The target is a DUF1488 family protein from Comamonas: MDQMDAGATYAMSPRRVVFEYQANNEARSAAISGDALERLTGAKDLAGAQQSLEAYRAHWQEIHGLAATKHDQGQEPVVIRVGDIPAS

The starting antibody Fv, with heavy (H:) and light (L:) chains each numbered sequentially, is: VH: EVKLQESGGGLVQPGGSLKLSCATSGFTFKTYMMYWVRQTPEKRLEWVAYIRGDGGKAYYPDTVKGRFTISRDNAKNTLYLQMSRLKSEDTAMYYCARDIGETPSQYWGQGTTVTVSS VL: DIVLTQSPSSLSASLGDTITITCHASQNVENFLSWYQQKPGNIPKLLIYKASNLATGVPSRFSGSGSGTGFTLTISSLQPEDIATYYCQQDFSFPLTFGGGTKLEIK

Computed backbone of the complex, before any changes:
Amino acid sequence: MDQMDAGATYAMSPRRVVFEYQANNEARSAAISGDALERLTGAKDLAGAQQSLEAYRAHWQEIHGLAATKHDQGQEPVVIRVGDIPAS
Amino acid sequence: EVKLQESGGGLVQPGGSLKLSCATSGFTFKTYMMYWVRQTPEKRLEWVAYIRGDGGKAYYPDTVKGRFTISRDNAKNTLYLQMSRLKSEDTAMYYCARDIGETPSQYWGQGTTVTVSS
Amino acid sequence: DIVLTQSPSSLSASLGDTITITCHASQNVENFLSWYQQKPGNIPKLLIYKASNLATGVPSRFSGSGSGTGFTLTISSLQPEDIATYYCQQDFSFPLTFGGGTKLEIK
């Protein structure tokens, strides 16, 4: 059973949130870039750790779903980038 | 070997301007967020500016916002701090610093002294 | 702004002692807390990042602990070279802020 990663962390260079998720009874690690997170949430400027982690935690289900999809396509390591975010 | 070297400090009157430079080498400059940090004569450490690796966003505390501008030239591996409308409380040692990155190391330069004296 | 309050502001200890320094954050900073060492006449040097991780080349007699609002730096088996001022710093929320410092002297 997958759940929000309360232990997700943040890095600035390059800016990203790193998280763990469950898929197919496996724990996996992935990241979402700051630019992708801004596109996904509509935020204009996720300046640092607090805003970025709040954005991840508010949208974790969609983010984990994108990570699982990229993994199933054979991507390794999984990094969710702007191009992975549906337009709208 | 990572190197950071500040320059451009000096003595200036209140209301004056200075531009600090930080020459860098030994790492991929454009991937790192860069900072200016100052240490006052009372030994307090204060962050004064940071800029993302791509140069797209810069951030400042209220104490210097509107007076200081951080910038970078990624082709020259150089970080800048333009300081304007200087006050006596801006007197400090100014350090250029690189973000920790993926390797658990952080680098500061040796600093350049700015003295604002009326 | 997140205020970091260090305690004590200064202390004196003997070689071989174990000492602790605390840092209290006015708001939750999770584990986004670093410790710096500044020896007399030198620039600050990173010791601990993300509350408990040793930076490259830092002796294991330094350790960090805590999360949220309360953090501790522990130095065991004090050596003469540990004479320094120690600062905590948070990078959870802008503006980035430093503690006021703790000056360590060795008898």

All structures and binding outcomes here are computational estimates, and none has been measured.

The first mutant combines H:Y50W, H:D99N, H:E102Y and L:D91A, and is modelled as a far weaker binder than the start. Originally, H:D99 hydrogen-bonds to target S13 and H:E102 forms a salt bridge with target R16, while the other two sites make little contact. Removing these acids may cost polar interactions, but the mutant has no reliable pose to show this.

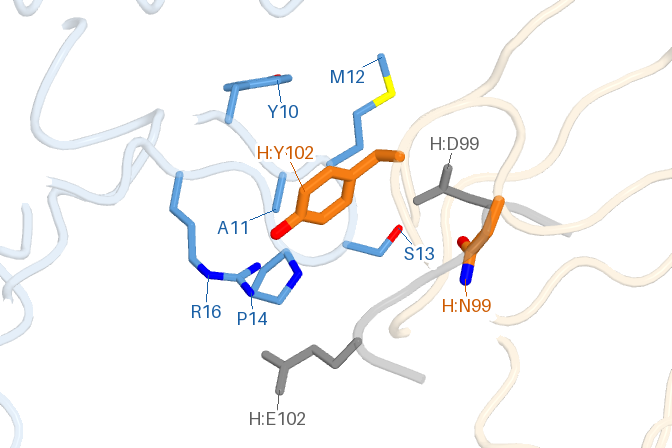
H:E102Y and H:D99N are overlaid on the earlier pose near target S13 and R16, with old side chains gray, new ones orange and target residues blue. Throughout, dashed lines are the polar contacts of just the one model drawn; the text goes by what most predictions agree on, which may be fewer bonds.

H:Y32W with L:F92L sharply reduces predicted binding. H:Y32 rests against target S13, while L:F92 lies on target A49 and Q50 and shares a backbone hydrogen bond with Q50. Enlarging one ring and removing the other may spoil these fits, although the new arrangement is uncertain.

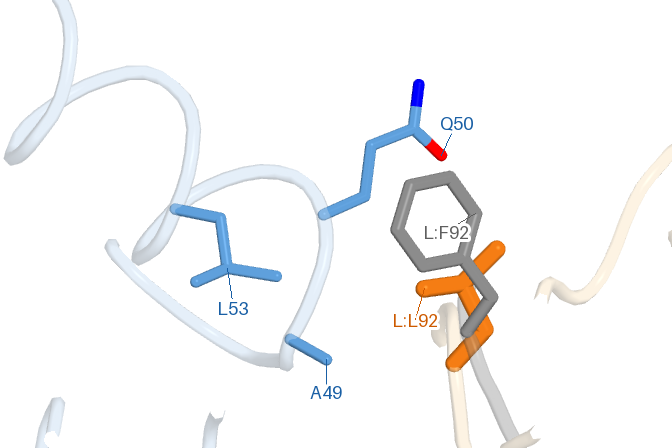
L:F92L is shown beside target A49, Q50 and L53.

H:R52Q with L:E30W is expected to leave the antibody binding much less tightly. No dependable complex emerges, but neutral replacements cannot keep the salt bridges from H:R52 to target D45 and from L:E30 to target R57. Losing these plausibly outweighs any relief of repulsion between H:R52 and target R15.

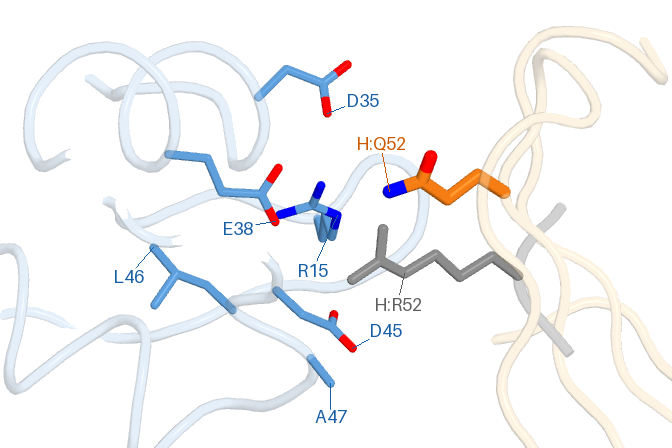
H:R52Q is shown among target R15, E38 and D45.

For H:G101N with L:E30D, the prediction is a large loss of binding, with no settled pose. H:G101 only grazes target S13, but its loop may need glycine's flexibility. Aspartate keeps the charge at L:30, yet may be too short to reach target R57.

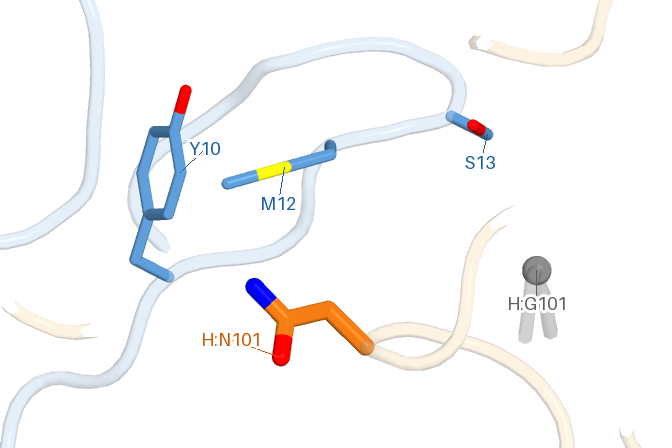
H:G101N is overlaid on the earlier pose near target Y10, M12 and S13.

The mutant carrying H:T31S and L:E30Q is computed to bind far less tightly than the running best, still the starting design. H:T31 merely brushes target S13, whereas L:E30 pairs with target R57. Glutamine has glutamate's length without its charge, so the salt bridge is a likely casualty, though no trustworthy pose confirms it.

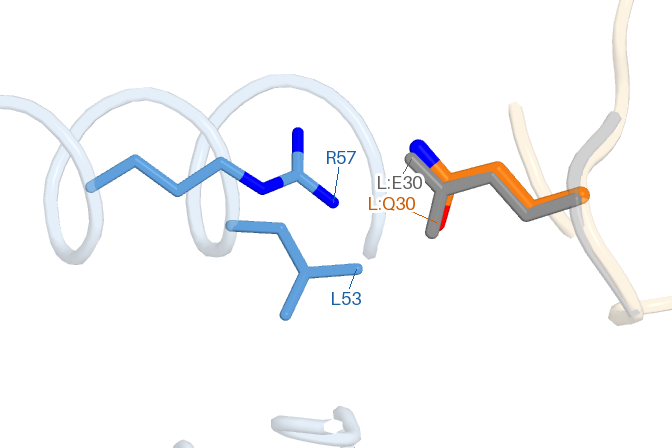
L:E30Q is shown with target L53 and R57.

H:Y59W with H:E102P is predicted to weaken binding. Tryptophan keeps the packing against target A47 but loses tyrosine's hydrogen bond and packing with target D45. Proline exchanges the salt bridge to target R16 for glancing contact with target Y10, A11 and M12. Either substitution could be responsible.

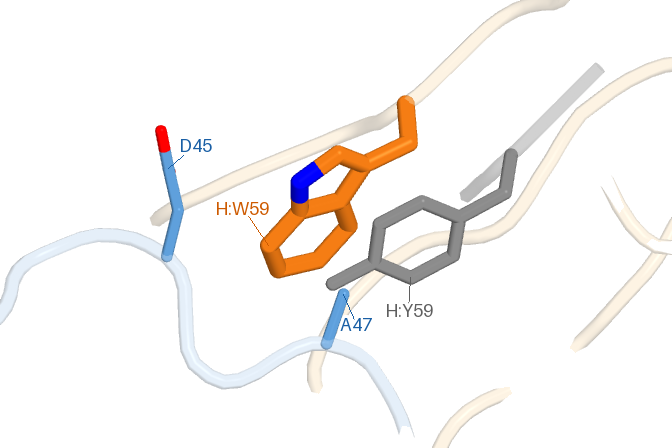
H:Y59W is shown beside target D45 and A47.

Modelled with the target, the mutant bearing H:T31S and H:P104M appears a stronger binder and becomes the running best. Proline made no lasting contact, whereas the flexible, nonpolar methionine reaches from CDR-H3 to target M12. H:G101 gains a backbone hydrogen bond with M12, although H:K57 leaves target D45. H:S31 brushes target S13 as threonine did, so the new packing is a plausible, unisolated cause. Serine's tolerance here also points toward L:E30Q in the earlier loss.

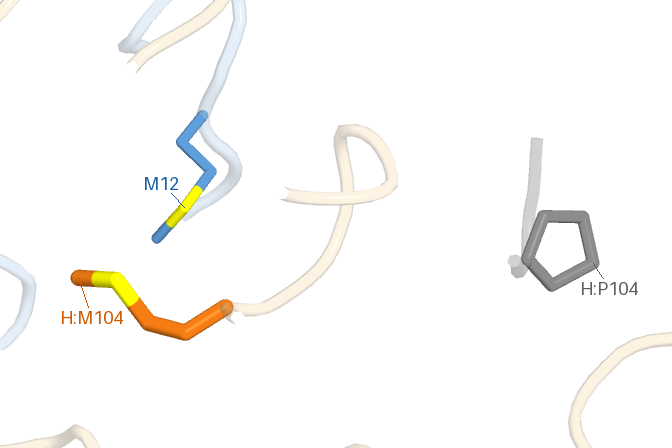
H:P104M is shown near target M12, with the old binder overlaid on the new pose.

In this background, H:K30S with L:D91N reduces predicted binding. Position H:30 stays off the target, and L:91 loses only a faint touch on target M12. However, both the H:M104 packing and the H:G101 hydrogen bond to M12 disappear, suggesting an indirect shift in CDR-H3 that a regained salt bridge from H:E102 to target R16 does not offset.

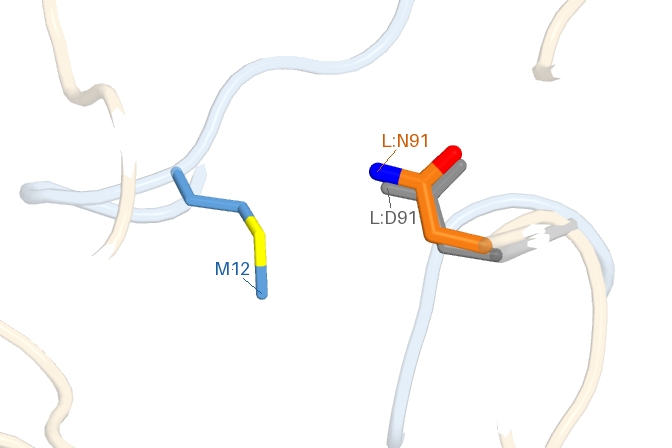
L:D91N is shown near target M12.

Together, H:R52S, H:E102M, L:F32W and L:F92I are expected to loosen binding greatly, and the pose becomes uncertain. H:E102 makes little contact in the running best, but H:R52 bridges to target E38 and D45, which serine cannot do. The light-chain phenylalanines cover target Y10, A49, Q50 and L53, a surface that differently shaped side chains may fit poorly.

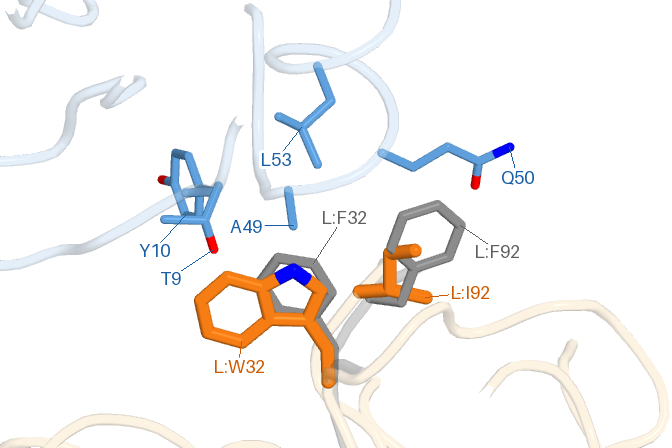
L:F32W and L:F92I are overlaid on the earlier pose near target Y10, A49, Q50 and L53.

For H:M33E, H:G53A, H:A58T and H:Q106W, the prediction is enhanced binding, and all four are carried forward. Only H:33 contacts the target, trading a backbone hydrogen bond to S13 for packing on M12. Elsewhere, H:Y50 meets target M12, H:K57 returns to target D45, and H:E102 pairs with target R16. The loops may be better seated, but no single substitution can take the credit.

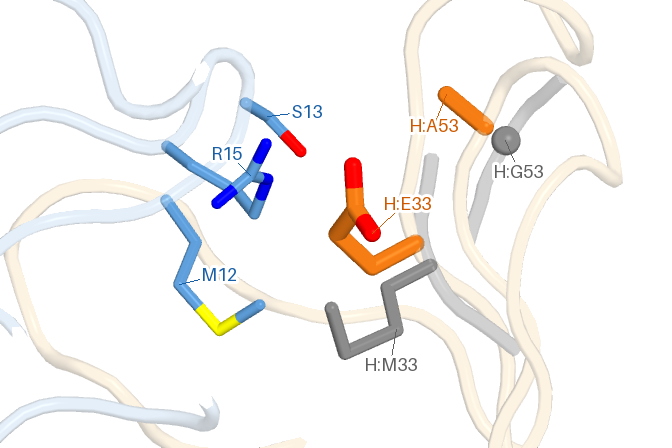
H:M33E and H:G53A are shown with target M12, S13 and R15.

The mutant with H:E102S and H:S105G is computed to bind more tightly than the running best, and replaces it. Serine gives up the salt bridge to target R16 and only skims the surface, H:105 remains out of contact, and H:Y50 loses its packing on target M12. These contacts do not explain the gain, but they suggest that the R16 bridge is dispensable.

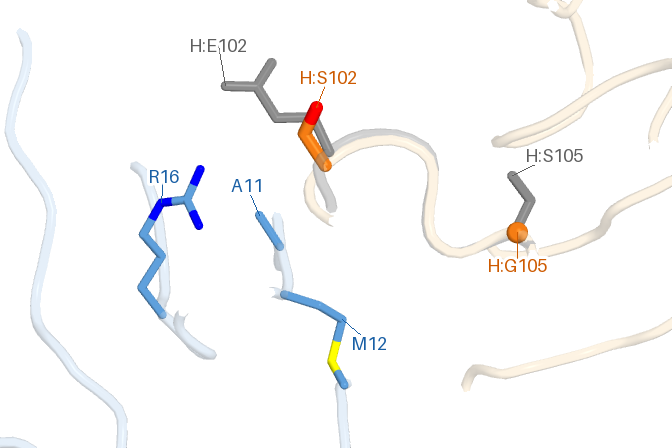
H:E102S and H:S105G are shown near target A11, M12 and R16.

H:K57V, H:D99L, H:G101E and H:S102G are together predicted to weaken binding severely, leaving no credible pose. Leucine cannot reproduce the side-chain hydrogen bonding of H:D99, which engages target S13, and glutamate at H:101 may disturb the backbone bond to target M12. Valine may also fall short of target D45, where H:K57 rests.

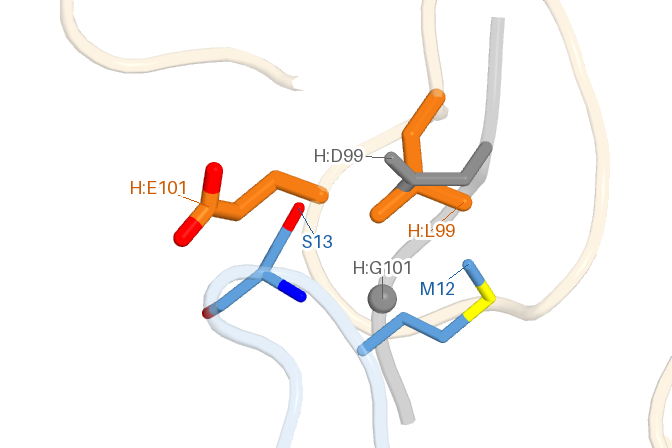
H:D99L and H:G101E are shown beside target M12 and S13.

The mutant pairing H:E33F with L:F92L is modelled as a much weaker binder and cannot be placed reliably. A rigid ring may crowd target M12 where glutamate fitted, while leucine may cover target A49 and Q50 less well than phenylalanine. L:F92L has now accompanied two large losses, though never alone.

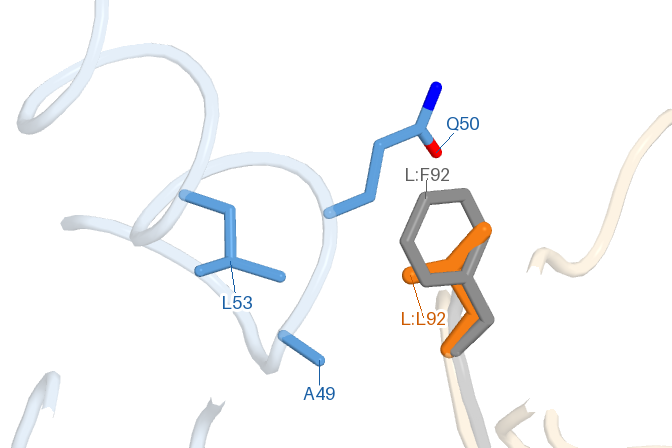
L:F92L is overlaid on the earlier pose near target A49, Q50 and L53.

Combining H:E33R, H:D99N, L:F32Y and L:F92Y greatly reduces predicted binding. The heavy-chain substitutions remove acids beside target M12 and S13 and bring positive charge toward a stretch that includes target R15 and R16. The tyrosines add hydroxyls to rings packed around target A49. Both repulsion and crowding are possible, and no firm pose distinguishes them.

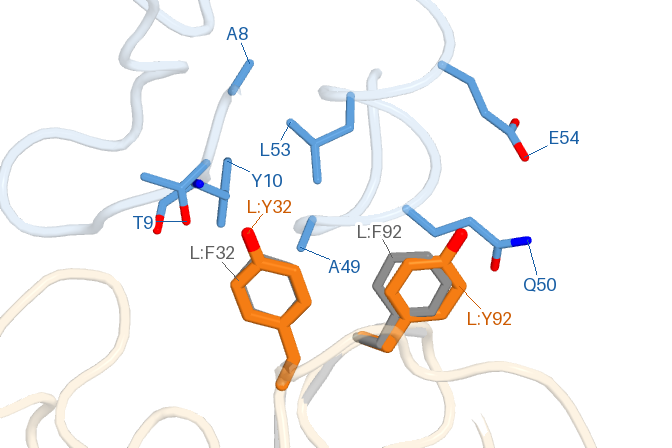
L:F32Y and L:F92Y are overlaid on the earlier pose near target Y10, A49, Q50 and L53.

H:S31R with L:F94M is expected to leave binding about as tight as before, so the running best stands. H:R31 gains a backbone hydrogen bond to target S13, while methionine loses most of phenylalanine's contact with target A47 and G48. Packing of H:K57 on target D45 and L:S93 on target Q50 also lapses. The gain and losses may roughly cancel.

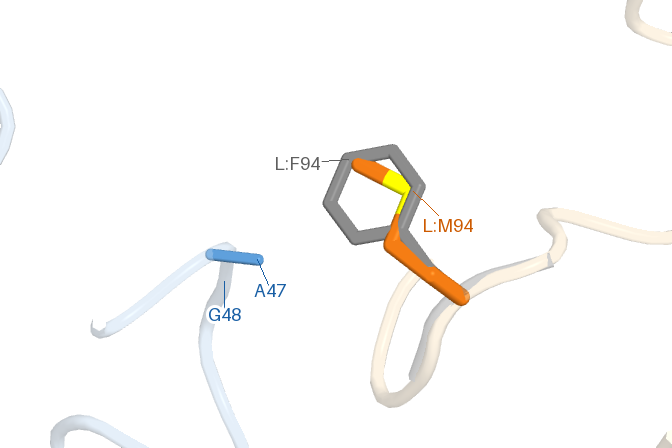
L:F94M is shown beside target A47 and G48.

For H:S31Y, H:D99S, H:S102N and L:F92K, the prediction is much weaker binding, with an unresolved pose. The original serines make only marginal contact, so suspicion falls on the other sites. Serine at H:99 may not reach target S13, and lysine puts a charge where an aromatic ring lay against target A49 and Q50.

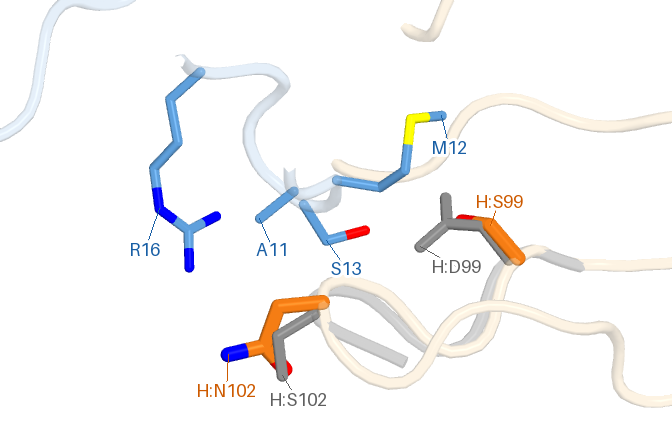
H:S102N and H:D99S are overlaid on the earlier pose near target M12, S13 and R16.

The mutant carrying H:Y32F, H:Y35N, H:M104I and L:F94L is computed to bind far less tightly than the running best. H:F32 still rests on target S13, but H:N35 loses a light touch on target M12, and L:L94 keeps target A47 without G48. The shorter, branched isoleucine loses methionine's close packing along target Y10 to M12. H:R52 also parts from target R15, E38 and L46, and new contacts from H:E33 to target S13, P14 and R15 apparently fail to compensate.

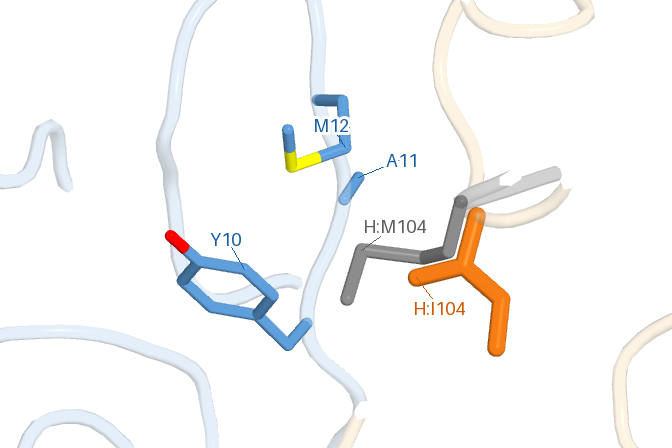
H:M104I is shown with target Y10, A11 and M12.

H:K57R, H:Y59S, H:D99Y and L:K50L are predicted to weaken binding markedly, and yield no convincing complex. The original residues hold separate sites: H:K57 and H:Y59 meet target D45, H:D99 bonds to target S13, and L:K50 bonds to target T9 and the Y10 backbone. Changing their size or polarity probably disrupts several anchors at once.

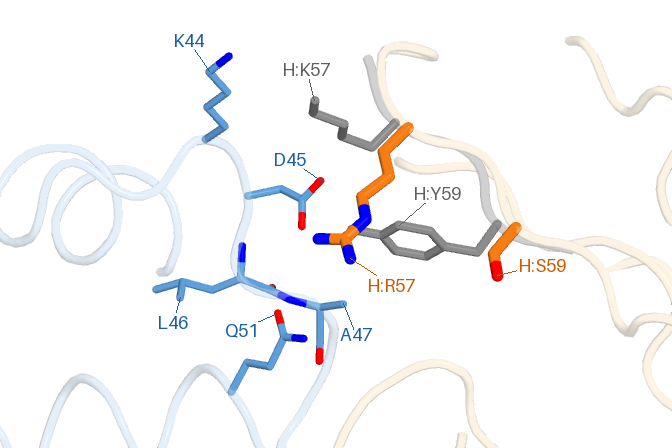
H:K57R and H:Y59S are overlaid on the earlier pose near target D45 and A47.

The best design overall carries H:T31S, H:M33E, H:G53A, H:A58T, H:E102S, H:P104M, H:S105G and H:Q106W. Its interface is confidently modelled, and it is predicted to bind far better than the start: VH: EVKLQESGGGLVQPGGSLKLSCATSGFTFKSYEMYWVRQTPEKRLEWVAYIRADGGKTYYPDTVKGRFTISRDNAKNTLYLQMSRLKSEDTAMYYCARDIGSTMGWYWGQGTTVTVSS VL: DIVLTQSPSSLSASLGDTITITCHASQNVENFLSWYQQKPGNIPKLLIYKASNLATGVPSRFSGSGSGTGFTLTISSLQPEDIATYYCQQDFSFPLTFGGGTKLEIK

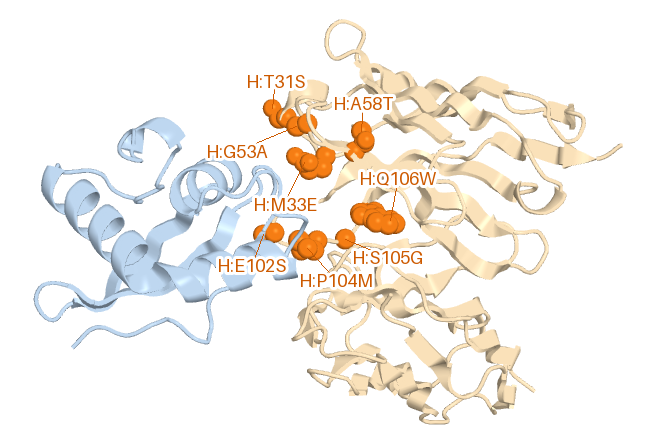
The final complex shows the target in pale blue and the binder in pale orange, with side chains that differ from the start as orange spheres.

The predictions favor a binder that fits closely around target Y10 to S13, especially M12. This fit uses a long, flexible, nonpolar side chain at H:104, glycine at H:101 for backbone pairing, aspartate at H:99 and an aromatic ring at H:32 against S13, and glutamate at H:33 against M12. Small residues suit H:102 and H:105 in combination, and a salt bridge to target R16 appears unnecessary.

Around this center, the predictions favor phenylalanines at L:32, L:92 and L:94 over target Y10, A47 to Q50 and L53. The preferred polar anchors are glutamate at L:30 for target R57, arginine at H:52 for target E38, tyrosine at H:59 for target D45, and lysine at L:50 for target T9 and Y10. They disfavor shortening or neutralizing L:E30 and replacing H:R52, H:D99, L:F32 or L:F92, although each of these preferences is inferred from mutants with more than one substitution.